Biochemist: A loop tyrosine stands out at this site on our target, the ascorbate-specific PTS system EIIA component from Bacillota. Facing it is an 84-residue minibinder.

The target sequence is: MQKLVSLDDIELNVSAADWQDAVIKSGTILLNNGYVTREYVNAMVQTVKNLGPYIVVAPGLAMPHARSTNGVIKSGISIMTLSQPVEFGNESNDPVYLLIGLAGSNDDLHLKIMQAIATIFEDDRMLERITACDRREMVARIFNDVEVEE

The starting binder is: KIKLDLKDFTGEEYKDYDEDLNPFLFNLARYAREIQRAKKEDREKILEKAKKVFDDYMGYFKDDELIQELLDKMIEFLEKVVKA

Computed backbone of the complex, before any changes:
């Protein structure tokens, strides 16, 4: 089984003042763990300002990202649950409870990560299960035990 | 059983969009799996949900004919999954 995340990629019950603070905090996990540059984190915020909250991809779930040319060092994700939900302005999917920050460049690893996340969230109770986790190891197990069919 | 390969929906022609496609790729993968696991009688309802989600996301890329072509291909793929 290939691991998608280490424990250092996961932060639980994070307080964020608004969507921008949430995106910065999610991206800062990627920065601190060597996946991206500071420029990439800034670009994640700018992307939402420019295009709107399209990065809220399903009810309660945001996947912040930017163009890989802004400074992706290696492919990976961050996982961040919020202590209080945050409004991003996406009427269909707000409020957000979970951010999965994406660092990638549409390479094979990035697409496998995307398929793995989609597999995890085929269970319509998964958002609730993840947000109920009180230890990073519980979340890591969910993400690292997923089977992606070839 | 129809297998989804996300590389079929990426490539050089979408290079200038790069990760802007992530919500489309995620939702394609999510709905393909949901349809495939559903009873045959429920699959059309899930397909209609997917179409609505893609329409909502198309709003962020209004007037972009290349993205519209991509979404048409994604919907066509989901239609094949419904019939499988």
């Amino acid at each position: 089984m290939q691991k998608l995340v280490s424990l250092d990629d996961i932060e639980l019950n994070v307080s964020a003042a608004d969507w921008q603070d949430a995106v910065i905090k999610s991206g800062t996990i990627l920065l601190n763990n060597g996946y991206v540059t500071r420029e990439y984190v800034n670009a994640m915020v700018q992307t939402v300002k420019n295009l709107g909250p399209y990065i809220v991809v399903a009810p309660g779930l945001a996947m912040p990202h930017a163009r890989s040319t802004n400074g992706v060092i290696k492919s990976g994700i961050s996982i961040m649950t919020l202590s209080q939900p945050v409004e991003f302005g996406n009427e269909s999917n707000d409020p957000v409870y979970l951010l999965i920050g994406l660092a990638g460049s549409n390479d094979d690893l990035h697409l496998k990560i995307m398929q793995a996340i989609a597999t995890i969230f085929e269970d319509d109770r998964m958002l609730e299960r993840i947000t109920a986790c009180d230890r990073r190891e519980m979340v890591a197990r969910i993400f690292n035990d997923v089977e992606v069919e070839e | 059983k129809i297998k989804l390969d996300l590389k079929d929906f990426t490539g050089e022609e979408y290079k200038d969009y790069d990760e802007d496609l992530n919500p489309f790729l995620f939702n394609l993968a999510r709905y393909a799996r949901e349809i495939q696991r559903a009873k045959k009688e429920d699959r059309e309802k899930i397909l209609e949900k997917a179409k609505k989600v893609f329409d909502d996301y198309m709003g962020y890329f209004k007037d972009d004919e290349l993205i519209q072509e991509l979404l048409d291909k994604m919907i066509e793929f989901l239609e094949k999954v419904v019939k499988a």

Structural biologist: That is the target's Tyr54. All the structures and binding effects we discuss come from computation rather than measurement.

Biochemist: Would the binder bind better or worse after F26I?

Structural biologist: Worse, by prediction. Phe26, on binder helix 3, lies against the target's Val57, Leu61, Met63, Met114, Ile117 and Ala118. Isoleucine reaches only the methionines, so it is probably too short for this hydrophobic patch. The starting design remains the current lead.

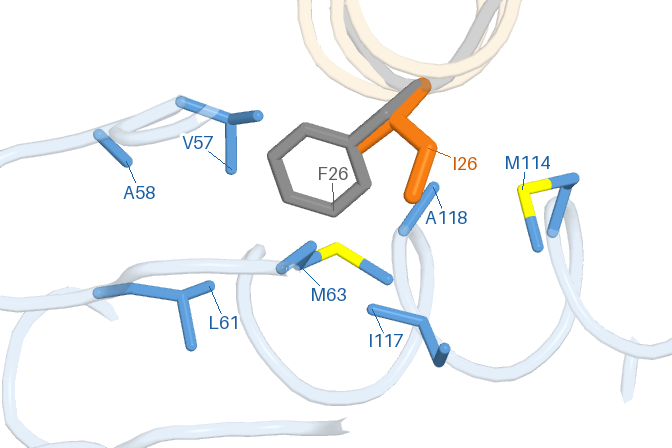
F26I, with the old side chain gray, the new one orange, and target residues including Val57, Met63 and Met114 blue. The close-ups each come from a single predicted structure, whose polar contacts are dashed; the text goes by what most predictions agree on, which may be fewer bonds.

Biochemist: Does D16E confer improved recognition of the target?

Structural biologist: Yes, predicted recognition improves, and this variant becomes the current lead. Either residue, on helix 2, hydrogen-bonds through its backbone to target Arg67, so the contacts don't explain the gain.

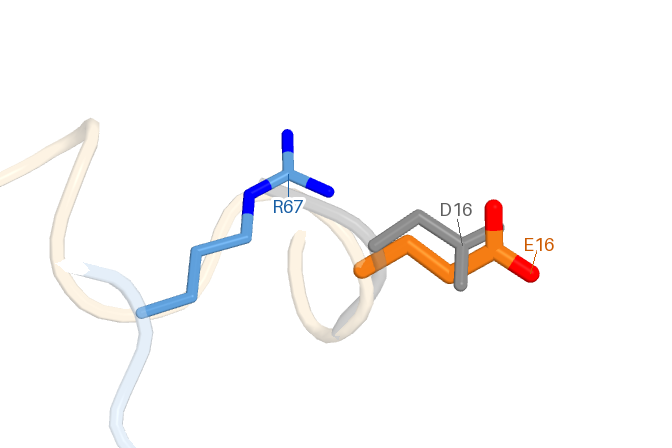
D16E beside target Arg67.

Biochemist: Would the L6Y/F26L variant outcompete the current lead?

Structural biologist: No, it is expected to lose. On helix 1, Tyr6 keeps target Gln115 but gives up Leu111 and Met114, while Leu26 loses Leu61 and Met114. The salt bridge from binder Lys7 to target Asp108 also goes. Poorer hydrophobic coverage may be responsible, but I can't divide the blame between the mutations.

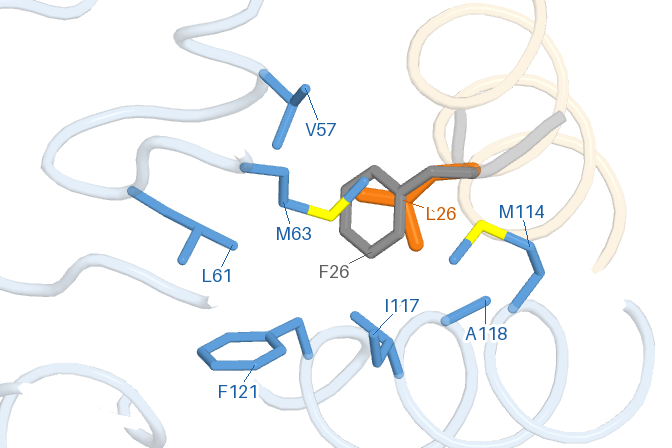
F26L among target residues including Leu61, Met63 and Ile117.

Biochemist: Judge the L4I variant: does binding drop?

Structural biologist: No, predicted binding holds steady. This loop position goes from grazing target Gln115 to forming a backbone hydrogen bond with it, without evident benefit. Ties leave the current lead in place.

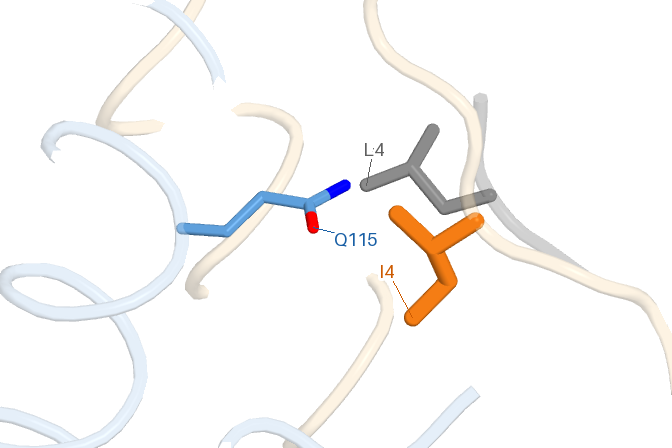
L4I beside target Gln115.

Biochemist: Is binding better or worse after Y60F?

Structural biologist: Neither, it is computed to be similar. Both rings, on helix 4, rest against the target's Gly52, Pro53 and Tyr54. Phenylalanine loses the hydrogen bond to target Asn90, which suggests the hydroxyl is dispensable.

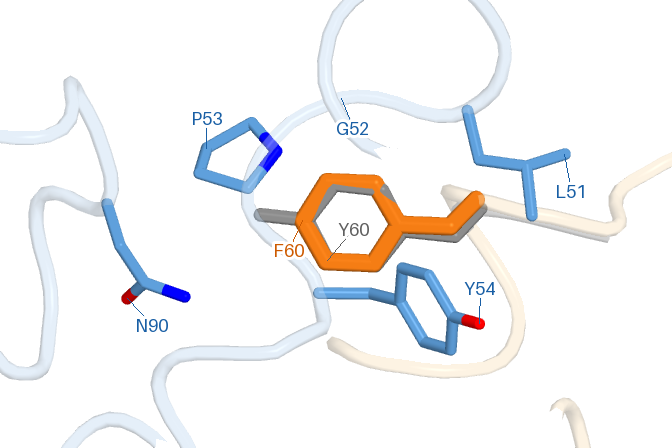
Y60F with target Gly52, Pro53, Tyr54 and Asn90.

Biochemist: Does L21V improve recognition?

Structural biologist: Yes, modelled recognition improves, and the current lead takes on Val21. Leucine at this helix 3 position has no lasting target contact, and valine only brushes target Asn106. Nearby, binder Pro23 picks up target Ile55, though binder Leu6 and Phe26 lose Met114. Any benefit seems indirect.

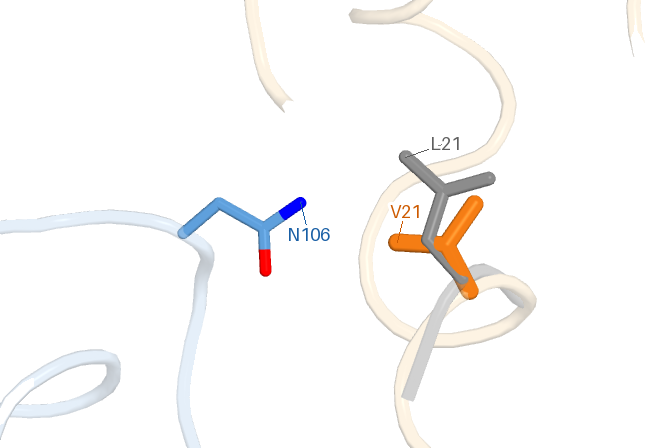
L21V near target Asn106.

Biochemist: Would P23M outcompete the current lead for the target?

Structural biologist: No, it is predicted to lose by a wide margin. Methionine meets the same target residues as proline: Tyr54, Ile55, Val57 and His65. However, binder Asp18 and Glu19 lose their backbone hydrogen bonds to target Asn106 and His65, respectively. Perhaps the compact proline seats the start of helix 3 in a way a long, flexible side chain cannot.

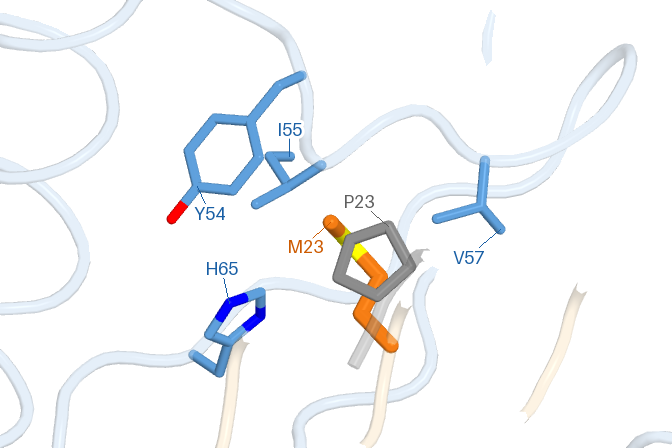
P23M with target Tyr54, Ile55, Val57 and His65.

Biochemist: Take D56E: does binding drop?

Structural biologist: No, it holds steady in the prediction. Either acid on helix 4 hydrogen-bonds to target Ser92, so the extra length appears to be tolerated.

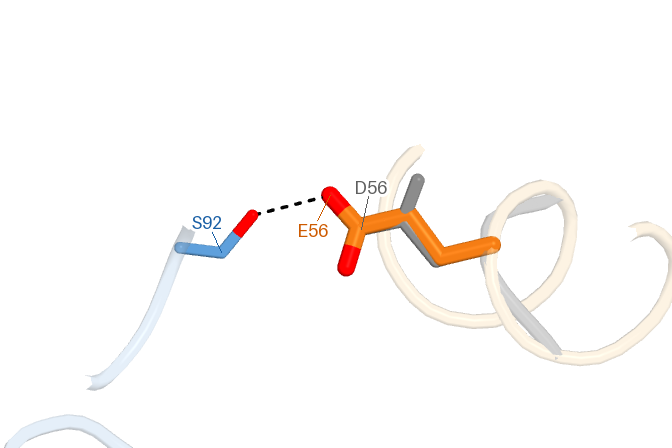
D56E beside target Ser92.

Biochemist: Would the binder do better or worse after E19G/R33L?

Structural biologist: Better, as modelled, and both helix 3 mutations join the current lead. Gly19 keeps the backbone hydrogen bond to target His65 while shedding glutamate's contacts with Tyr40, Ala66 and Gly104. Leu33 stays against target Thr119 and replaces arginine's salt bridge to Glu122 with simple packing. Binder Leu6 also regains target Met114. Glycine may avoid the cost of burying a charge, but either mutation could account for the gain.

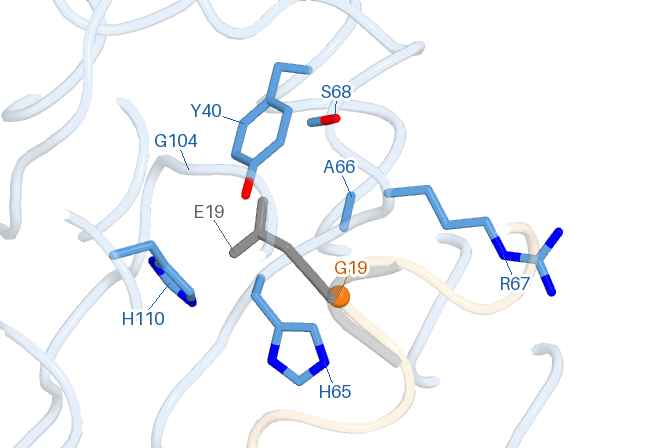
E19G among target residues including Tyr40, His65 and Gly104.

Biochemist: Does Y17M give improved recognition?

Structural biologist: No, predicted recognition is unaffected. Both side chains on helix 2 merely skim target Arg67. Binder Glu16 loses its backbone bond to that arginine at no apparent cost.

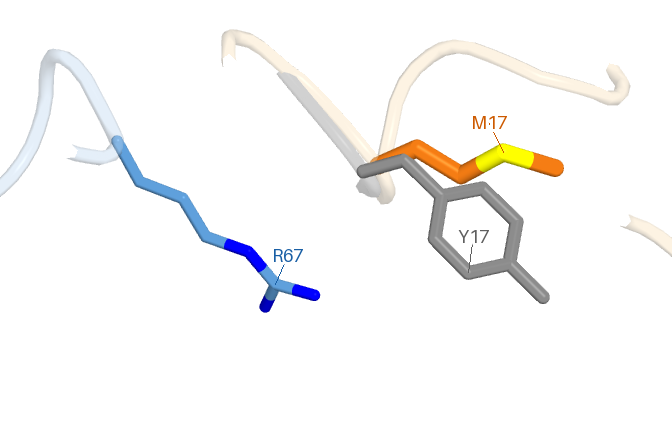
Y17M near target Arg67.

Biochemist: Would the K7R variant beat the current lead?

Structural biologist: Plausibly not; the models look evenly matched. Lysine and arginine on helix 1 both lean on target Leu111, presumably through the hydrocarbon stretch they share.

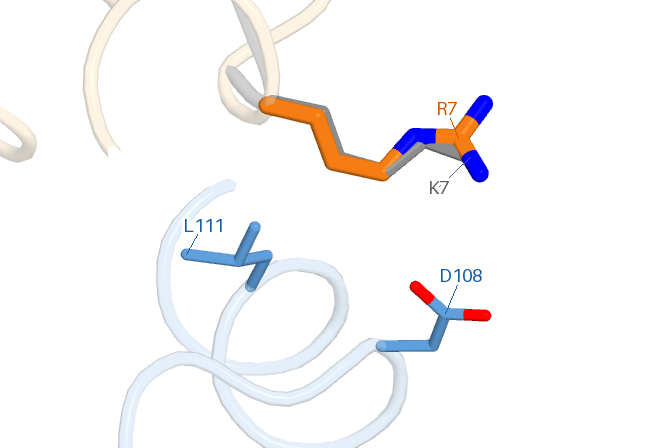
K7R with target Asp108 and Leu111.

Biochemist: Judge Y17L/Y57F: does binding fall?

Structural biologist: No, it is expected to hold. Leu17 remains at the fringe of target Arg67, and Phe57 on helix 4 preserves the contact with target Tyr54. The ring alone seems sufficient there.

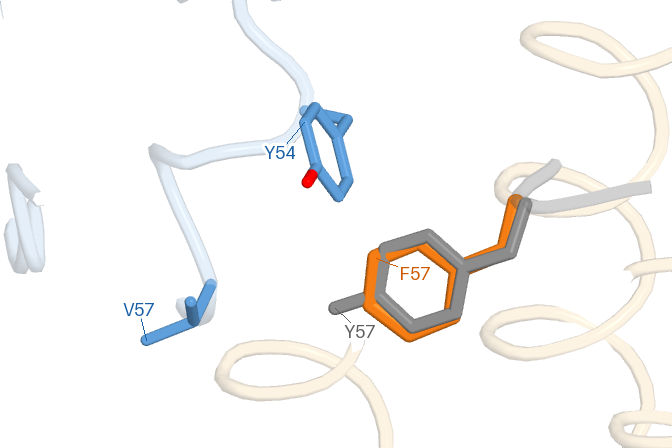
Y57F with target Tyr54 and Val57.

Biochemist: Would binding be better or worse after V21L?

Structural biologist: Neither, it is predicted to be similar, so Val21 stays. Both residues only brush target Asn106. This reverses an earlier favorable mutation without a clear penalty, so valine's advantage may depend on its surroundings, which now include Gly19 and Leu33.

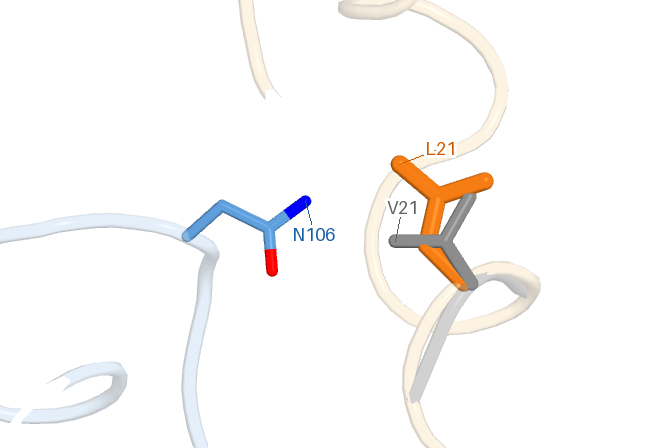
V21L near target Asn106.

Biochemist: Does N22H help the binder recognize the target?

Structural biologist: No, computed recognition is about the same. Asn22, on helix 3, touches the target's His65, Leu102 and Met114 and hydrogen-bonds to His110. Histidine lies against Leu102 and His110 and bonds to Asn106 instead, apparently an even trade.

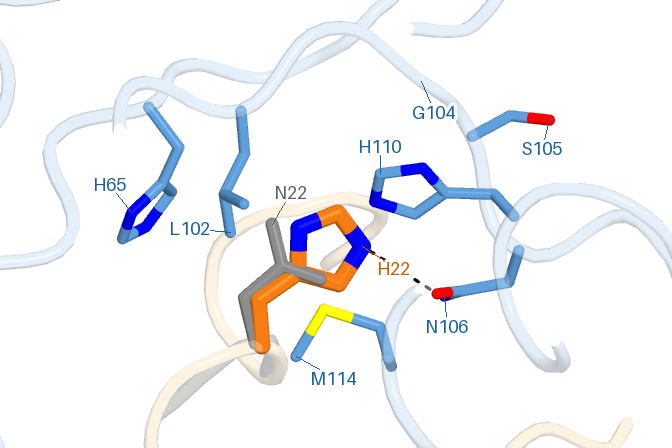
N22H among target residues including Leu102, Asn106 and His110.

Biochemist: Would N27S outcompete the current lead?

Structural biologist: Probably not; they are predicted to be level. Asn27, on helix 3, hydrogen-bonds to the backbone of target Val57, which the shorter serine scarcely reaches. That bond seems to add little.

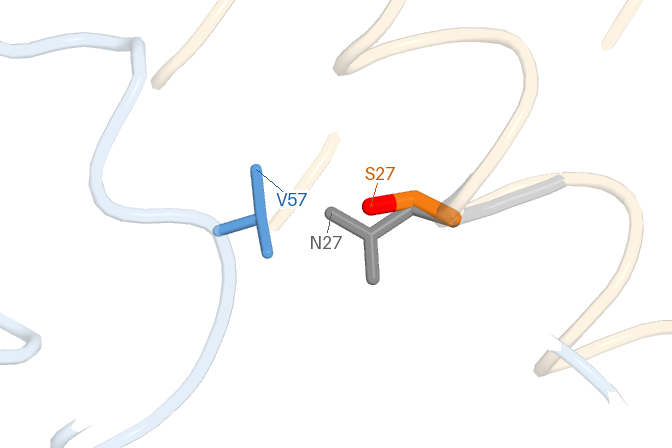
N27S beside target Val57.

Biochemist: And with E34N, does binding drop?

Structural biologist: No, modelled binding is steady. Both residues, farther along helix 3, contact target Glu122. Removing an acid next to another acid might ease repulsion, but no benefit shows here.

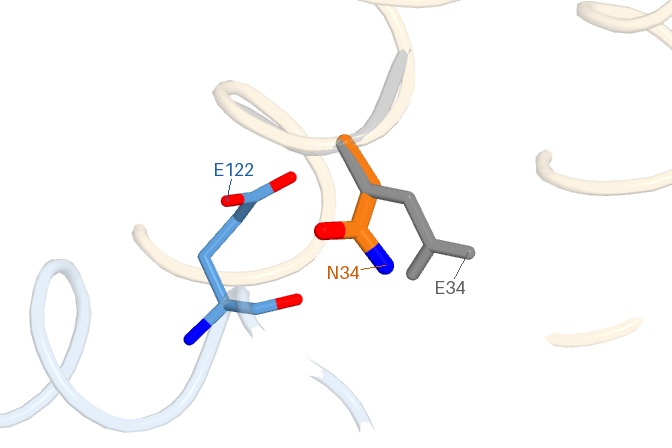
E34N beside target Glu122.

Biochemist: Which design comes out best overall?

Structural biologist: The one carrying D16E/E19G/L21V/R33L. It is predicted to bind far better than the start, and its interface is modelled with confidence.

Its sequence is: KIKLDLKDFTGEEYKEYDGDVNPFLFNLARYALEIQRAKKEDREKILEKAKKVFDDYMGYFKDDELIQELLDKMIEFLEKVVKA

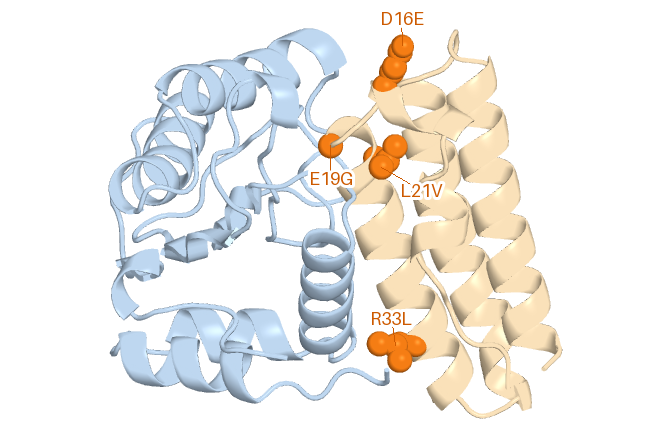
The final complex, with the target pale blue, the binder pale orange, and side chains that differ from the start as orange spheres.

Biochemist: So what does this target want from a binder?

Structural biologist: The predictions favor an interface built on helix 3, with a large aromatic at binder position 26 for the hydrophobic patch around target Met63, and proline at 23 against target Tyr54 and His65. Around that core, the best design has Leu6 on the target's Leu111 and Met114, rings at 57 and 60 beside target Tyr54, and Asp18 and Asp20 at target Arg67, though no variant tests those aspartates.

They also favor glutamate at 16, glycine at 19 together with leucine at 33, and, less consistently, valine at 21. Positions 4, 7, 17, 22, 27, 34 and 56 tolerate the substitutions we discussed, and the rings at 57 and 60 can each do without a hydroxyl. The predictions argue against isoleucine at 26, against pairing Tyr6 with Leu26, and most strongly against replacing Pro23 with a long side chain such as methionine.